Target, a DUF2203 domain-containing protein: MSEKLRYFTFEQANAMVRMIRPMMAEILRLRQLILDRQPEVWPVVEKAAGNGGSREASLAAREFQRLDSLVREIQATGAVIKDINHGLVDFPAMKEEREVYLCWKYGEEEIRFWHEIDTGFASRQPWE

Starting binder, a nanobody (VHH): QVQLQESGGGLVQPGSSLRLSCAASGFPFGLFSMHWVRQAPGKGPEWVSSITALGLYINYATSVKGRFSISRDNPSKTLYLQMNSLRPEDSAVYYCARSDKDVDFDKKVEFDYRGQGTQVTVSS

Predicted starting complex, target first:
Amino acid sequence: MSEKLRYFTFEQANAMVRMIRPMMAEILRLRQLILDRQPEVWPVVEKAAGNGGSREASLAAREFQRLDSLVREIQATGAVIKDINHGLVDFPAMKEEREVYLCWKYGEEEIRFWHEIDTGFASRQPWE
Amino acid sequence: QVQLQESGGGLVQPGSSLRLSCAASGFPFGLFSMHWVRQAPGKGPEWVSSITALGLYINYATSVKGRFSISRDNPSKTLYLQMNSLRPEDSAVYYCARSDKDVDFDKKVEFDYRGQGTQVTVSS
């Protein structure tokens, strides 16, 4: 049974960012590796149940499985990955008794912004 | 080799519902943001909705918000659009589209592939 999303304090979310950062870096690297492979590899990777195809297809399958595993690890912390193209991660938090997201984008040194639950990156405001 | 095939369109009365499907193949579907775009006769393409690779961030055009629902099933490589409370102005060819760039709320979405479309006609 899955737990509902947990709420992070600003300090807890920033501590989690330090743990997530290297995992997100690897996700972005693996994504690019998979995208750079030849197109004919994709049908084999999508259909392979095991490691019985070409060496290229076997590598792609392992890369995809590794990427998926990292995504699941980050999600298990209670952080919400919003985007794996630029590494957008939201952390559920409470602000003045209402639910909001603390917002982090890969490449930012720390969390500095938040937004309403029903908005996104473009609506981010400084967390003061 | 990238293939996107839409289905589920048809002729319906105002107020009806339809569910569109888009079968994707030839690329790692779970790594891409996916989109629905529609085009009515004599008009340019109109963005309808977008969903990120993991399905956790979703956005809608104002004209369909509250009536349409986008979703995806990454294991089956399928994108969906549930259309409720259909209106005559929703009549169009609906296209499933892929982008290798993230959707930005303040910018137009650029698409690198789309399907051949499925016709939706809402008429009394």

The site on the target had a largely hydrophobic helical part, including Ile34, Leu35, Trp42, Phe64, Leu67 and Val71, with the charged Arg31 and Glu46 alongside. It continued into a strand and loop running from Ile81 to His86, and a further loop around Phe121. In the starting nanobody, Pro28, Leu31 and Phe32 of CDR1 lay against the helices. Ala53, Leu54 and Tyr57 of CDR2 mainly met the target's Ile81 to Ile84 stretch, and framework Lys77 rested on target Glu46. Residues are numbered sequentially along each chain, not by an antibody scheme.

All structures and outcomes were computed rather than measured, with each mutation's effect inferred from a model's assessment of the predicted interface. Each mutant was made from and compared with the parent sequence, meaning the best design up to that point.

Leu56Trp, in CDR2, left the nanobody about as likely to bind, by the model. The leucine had only grazed target Gln75, Val80 and Ile81, while the tryptophan settled against Val80. The larger side chain brought no evident benefit and was not kept.

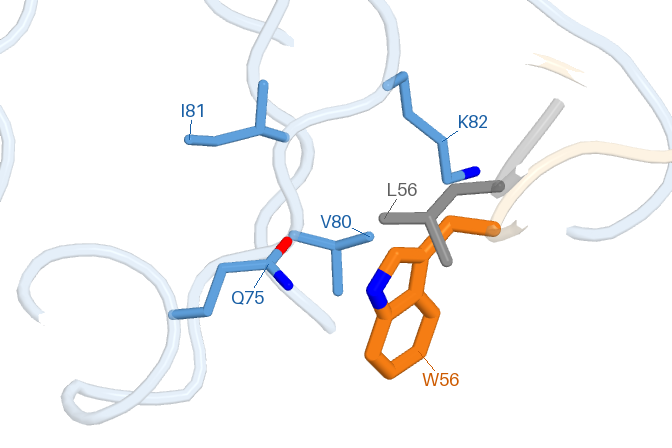
Leu56Trp beside target Gln75, Val80, Ile81 and Lys82, with the old side chain in gray, the new one in orange and target residues in blue. These views use one predicted model apiece and draw its polar contacts as dashes; a bond that most other predictions lack is treated as absent in the text.

Tyr57Thr/Phe105Tyr made no appreciable difference to the modelled likelihood of binding. Threonine at 57 gave up most of the tyrosine's contact with target Lys82. In CDR3, residue 105 went from skimming target Phe121 and Ala122 to lying against Asp83, His86, Leu88 and Phe121. A loss and a gain may have cancelled, or neither may have mattered, and the parent sequence stayed unchanged.

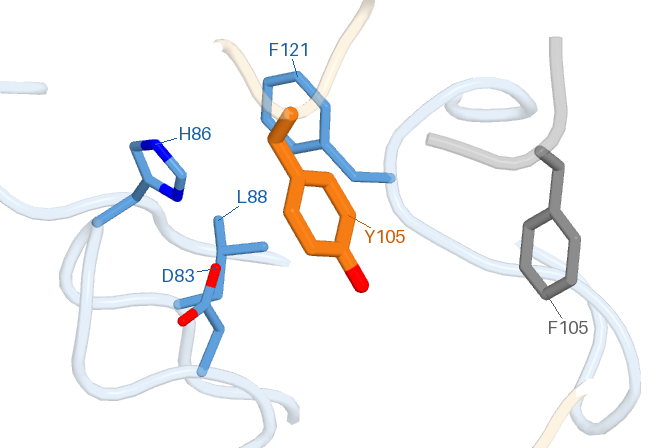
Phe105Tyr near target Asp83, His86, Leu88 and Phe121, with the old binder laid onto the new pose.

With Lys101Ser, in CDR3, the model found binding more likely, and this mutant became the parent sequence. Neither side chain did much directly: lysine brushed target Asn85, and serine brushed Asn85 and His86. The pose shifted, however, bringing binder Pro28 onto target Leu35 and letting the backbone of binder Phe29 hydrogen-bond to target Glu46. Removing a long, positively charged side chain may have allowed CDR1 to sit better.

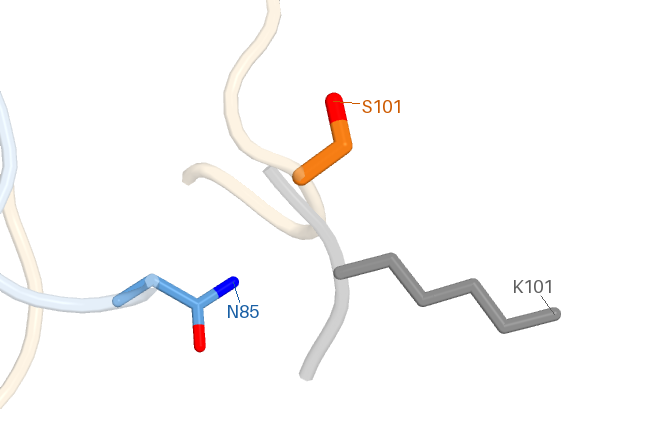
Lys101Ser next to target Asn85.

Pro28Phe, in CDR1, made the nanobody far more likely to bind, by the model, and was carried forward. Proline had rested on target Leu35 and Trp42, whereas phenylalanine reached among Ile34, Trp42, Val45, Glu46 and Phe64. A large aromatic ring plausibly filled this mostly hydrophobic patch in a way that the compact proline could not. In CDR2, Leu56 also moved from target Gln75 onto Val71 and Ile81.

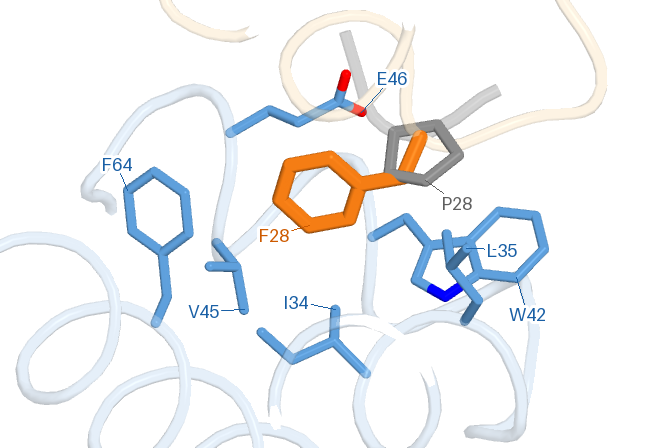
Pro28Phe among target Ile34, Leu35, Trp42, Val45, Glu46 and Phe64.

The Leu31Lys mutant was judged far less likely to bind and was set aside. This CDR1 leucine had nestled against target Arg31, Ile34, Leu35 and Leu67, with its backbone hydrogen-bonded to Arg31. The model could not place the mutant reliably, so its contacts were unknown. A positive charge among nonpolar side chains and next to an arginine would be expected to be costly.

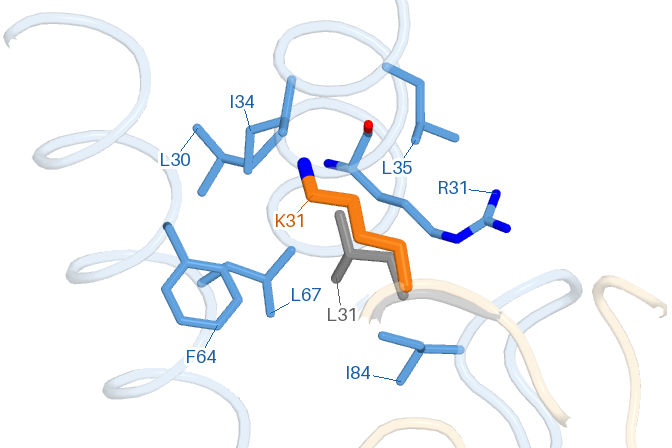
Leu31Lys laid onto the parent's pose, near target Arg31, Ile34, Leu35, Phe64 and Leu67.

Gly30Val/Leu54Phe raised the predicted likelihood of binding, and both mutations entered the parent sequence. Glycine at 30 had hardly reached target Glu46, while valine leaned on Phe64. Phenylalanine at 54 kept the leucine's contacts with target Phe64 and Ile84 and added Leu67 and Asp68. Elsewhere, binder Lys77 formed a salt bridge with target Glu46 and binder Leu56 regained target Gln75, although binder Leu31 stopped packing against target Arg31. Fuller burial of the surface around target Phe64 was a reasonable explanation, but neither mutation could be credited alone.

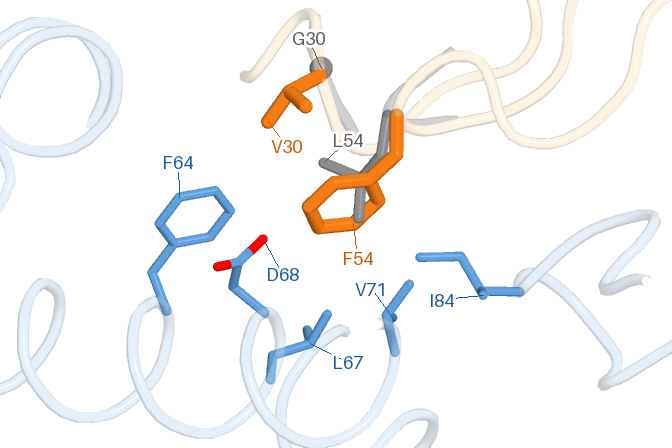
Gly30Val and Leu54Phe with target Phe64, Leu67, Asp68, Val71 and Ile84.

By the model, Ser101Asn was neither more nor less likely to bind, so serine stayed. Asparagine made the same glancing contact with target Asn85 and His86, and also skimmed Asp83. This suggested that the earlier gain at this position came from losing lysine more than from anything particular to serine.

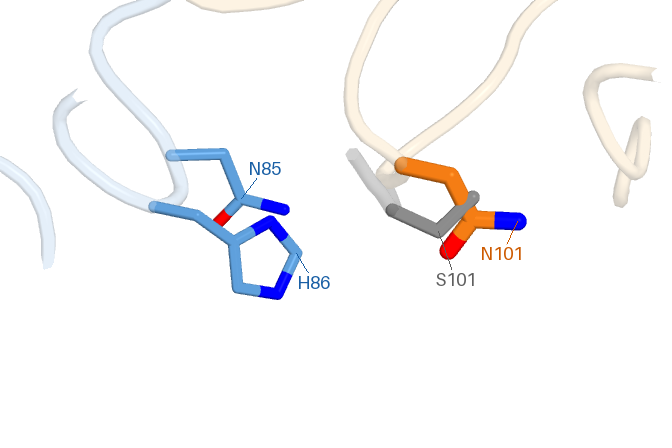
Ser101Asn beside target Asn85 and His86.

Phe28Pro/Asp100Glu came out less likely to bind in the prediction and was not kept. Proline fell back to target Leu35 and Trp42, leaving most of the phenylalanine's patch. In CDR3, Asp100 had made a salt bridge with target Arg31 and a hydrogen bond to Asn85, but the longer glutamate found no lasting partner despite having the same charge. Binder Thr52 also lost its hydrogen bond to the backbone of target Lys82. Either mutation could have contributed to the decline.

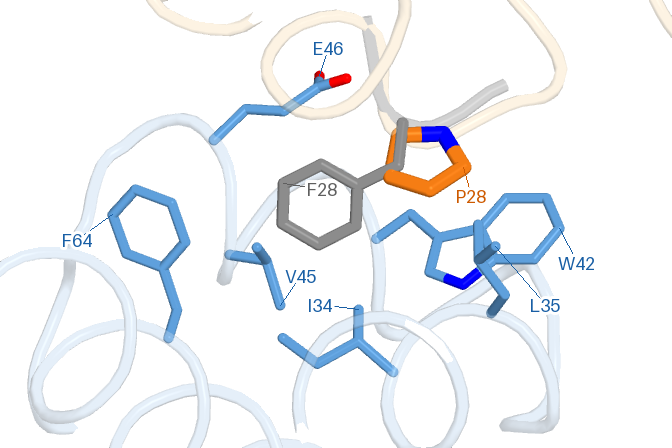
Phe28Pro with target Ile34, Leu35, Trp42, Val45, Glu46 and Phe64.

Binding was far less likely, by the model, for Phe54Leu/Tyr57Ile. Leucine at 54 retained target Phe64 and Ile84 and picked up Val71, but let go of Leu67 and Asp68. Isoleucine at 57 still touched target Lys82, yet binder Thr52 lost both its packing and its hydrogen bond there, and binder Leu56 left target Gln75. Removing both aromatic rings appeared to loosen CDR2 as a whole, though the share of each was unresolved. The parent sequence kept both.

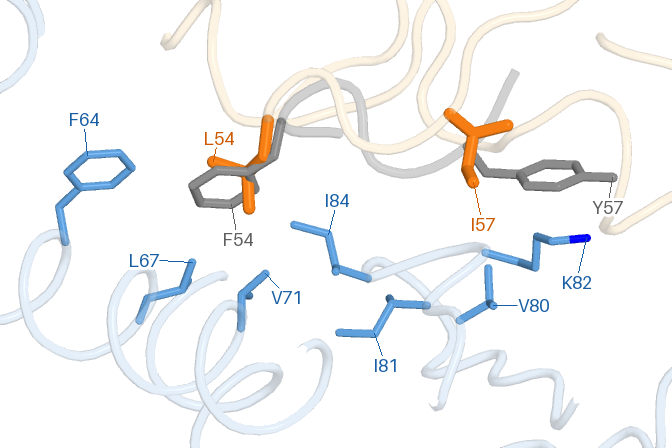
Phe54Leu and Tyr57Ile near target Phe64, Leu67, Val71, Lys82 and Ile84.

Tyr57Trp left the predicted chance of binding essentially level and was not adopted. Tryptophan lay against target Lys82 as tyrosine had, and extended to Val80. Either flat ring could presumably cover the aliphatic part of the lysine, with little to gain from extra reach.

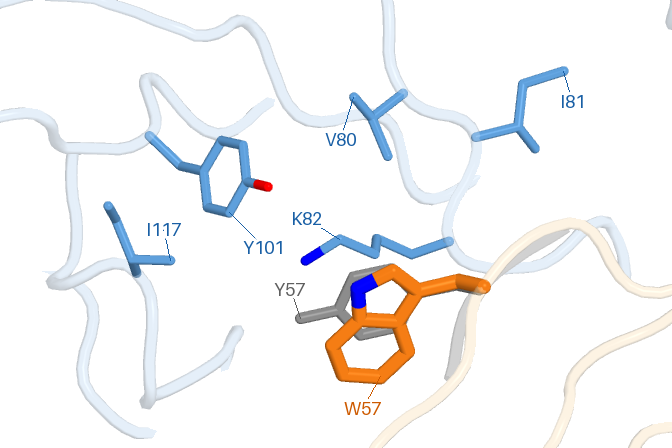
Tyr57Trp with target Val80, Ile81, Lys82, Tyr101 and Ile117.

The model rated Leu56Trp/Asp104Gln less likely to bind than the parent sequence, which was retained. Leucine at 56 had fitted against target Val71, Gln75 and Ile81, while tryptophan touched Arg72 and Gln75, giving up the hydrophobic partners. Residue 104 in CDR3 remained at the fringe of target Gly120 and Phe121. The hydrogen bonds from binder Leu31 to target Arg31 and from binder Thr52 to target Lys82 disappeared. The bulky ring may have disturbed the fit, but it had been neutral in the starting nanobody, and Asp104Gln was not tested alone.

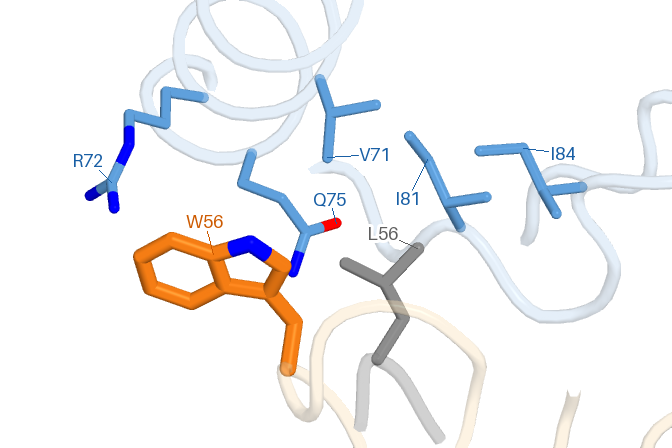
Leu56Trp near target Val71, Arg72, Gln75, Ile81 and Ile84.

Asp102Ala, in CDR3, was about as likely to bind as its parent in the model, and aspartate stayed. The aspartate had touched and hydrogen-bonded to target His86, but it also sat near the negative charge of target Asp83. Alanine only brushed target Lys82 and Asp83. Relief from repulsion may have offset the lost hydrogen bond.

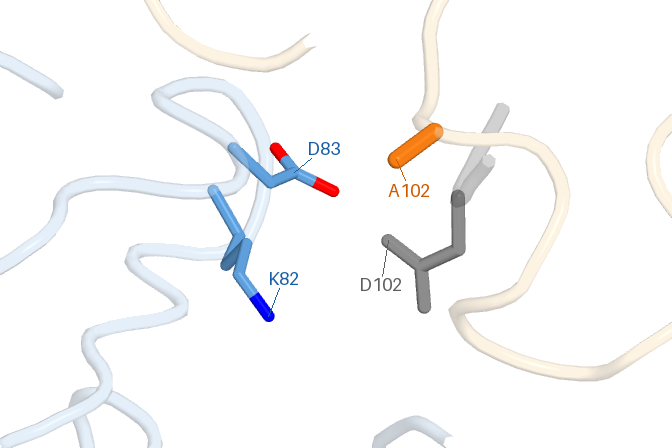
Asp102Ala beside target Lys82 and Asp83, with the old binder laid onto the new pose.

Phe28Thr sharply lowered the modelled likelihood of binding and was rejected. Threonine made only faint contact with target Ile34, Leu35 and Pro39, abandoning the ring's contacts with Trp42, Val45, Glu46 and Phe64. Binder Thr52 stopped packing against target Lys82, and new contacts from binder Val103 to target His86 and Phe121 did not compensate. As a single mutation, this supported the inference that position 28 needed hydrophobic bulk.

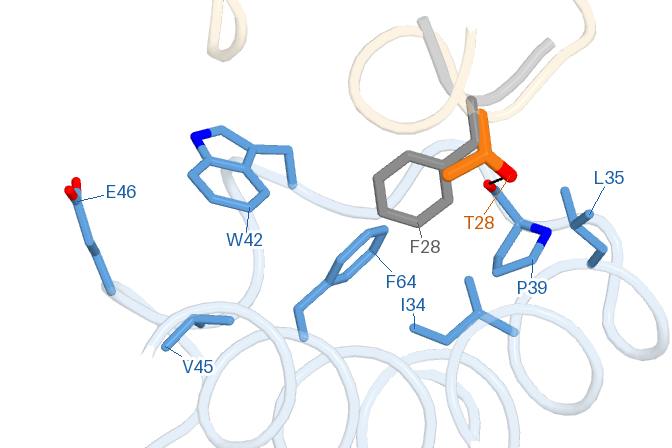
Phe28Thr among target Ile34, Leu35, Pro39, Trp42, Val45, Glu46 and Phe64.

Phe28Ala/Val103Ile was less likely to bind, by the model, and went no further. Alanine held on to target Trp42 alone, and binder Thr52 again lost its packing against target Lys82. In CDR3, valine had scarcely touched target Asp83, and isoleucine had no consistent contact. The missing ring was the more plausible cause, although this mutant did not separate the two mutations.

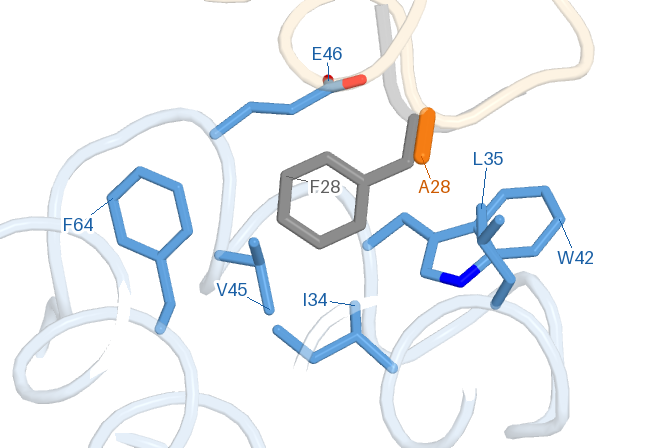
Phe28Ala with target Ile34, Leu35, Trp42, Val45, Glu46 and Phe64.

Predicted binding hardly changed with Asp106Thr, which was not carried forward. This CDR3 residue went from a slight touch on target Ala122 to resting against Thr119. Meanwhile, binder Thr52 lost its hydrogen bond to target Lys82, and binder Asp100 lost its salt bridge with target Arg31. Either the new contact made up for them or these polar links were not decisive.

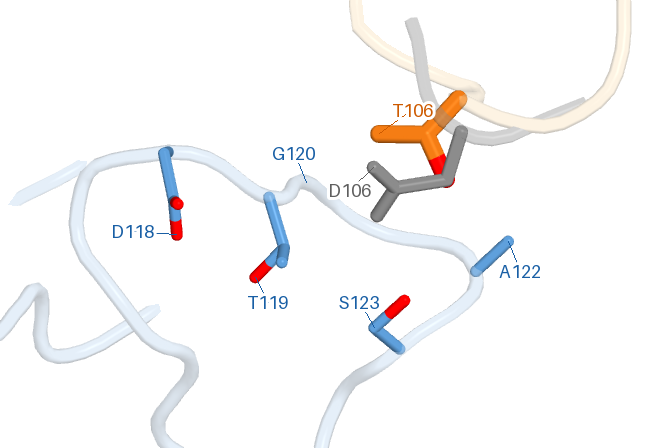
Asp106Thr near target Asp118, Thr119, Gly120, Ala122 and Ser123.

Asp104Glu gave much the same modelled chance of binding, and the parent sequence stood. Aspartate had hovered at the edge of target Gly120, Phe121 and Ala122, while the glutamate's backbone hydrogen-bonded to the backbone of Phe121. The bond may have added little because such groups can also be satisfied by water.

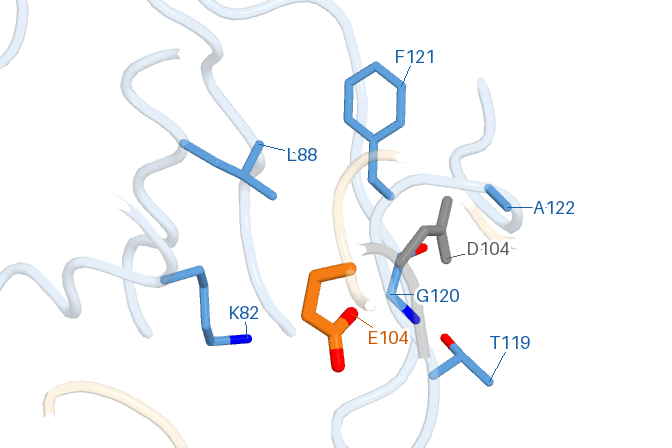
Asp104Glu with target Lys82, Leu88, Thr119, Gly120, Phe121 and Ala122.

Phe28Ser left the nanobody far less likely to bind, according to the model. Of the ring's partners, serine kept only target Trp42. Binder Thr52 lost its hold on target Lys82, and the salt bridge between binder Lys77 and target Glu46 broke. A small polar residue seemed both to leave the hydrophobic patch unfilled and to unsettle contacts beyond CDR1.

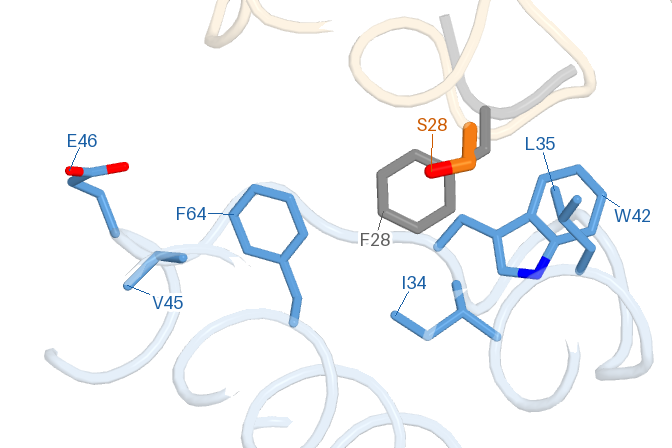
Phe28Ser among target Ile34, Leu35, Trp42, Val45, Glu46 and Phe64.

The best design of the series carried Pro28Phe/Gly30Val/Leu54Phe/Lys101Ser. By the model, it was far more likely to bind than the starting nanobody, and its interface was predicted with confidence.

Final sequence: QVQLQESGGGLVQPGSSLRLSCAASGFFFVLFSMHWVRQAPGKGPEWVSSITAFGLYINYATSVKGRFSISRDNPSKTLYLQMNSLRPEDSAVYYCARSDSDVDFDKKVEFDYRGQGTQVTVSS

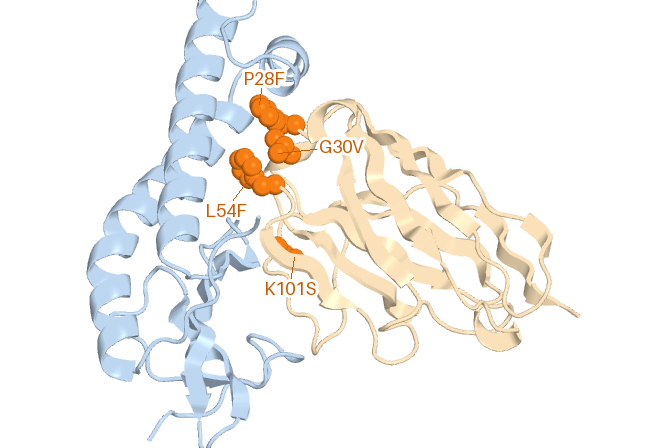
The whole final complex, with the target in pale blue, the binder in pale orange and the side chains that differ from the start as orange spheres.

Above all, the predictions favored hydrophobic coverage of the target's helices by CDR1. Binder position 28 did best with phenylalanine, set among target Ile34, Trp42, Val45 and Phe64, and position 31 with leucine against target Ile34 and Leu35. Binder Val30 and Phe54 were favored as a pair around target Phe64. In the rest of CDR2, the preferred arrangement had Leu56 on target Val71, Gln75 and Ile81, with Thr52 and residue 57 at target Lys82, where tyrosine and tryptophan served equally.

In CDR3, the predictions preferred a small, neutral polar residue to lysine at 101. Asp100 linked the loop to target Arg31 and Asn85, though its value was never isolated, and single mutations at 102, 104 and 106 made little difference, even when they added contacts with the target's Phe121 loop. The changes to avoid, by the model, were a small or polar residue at 28, a positive charge at 31, and the loss of the aromatic rings at 54 and 57 together.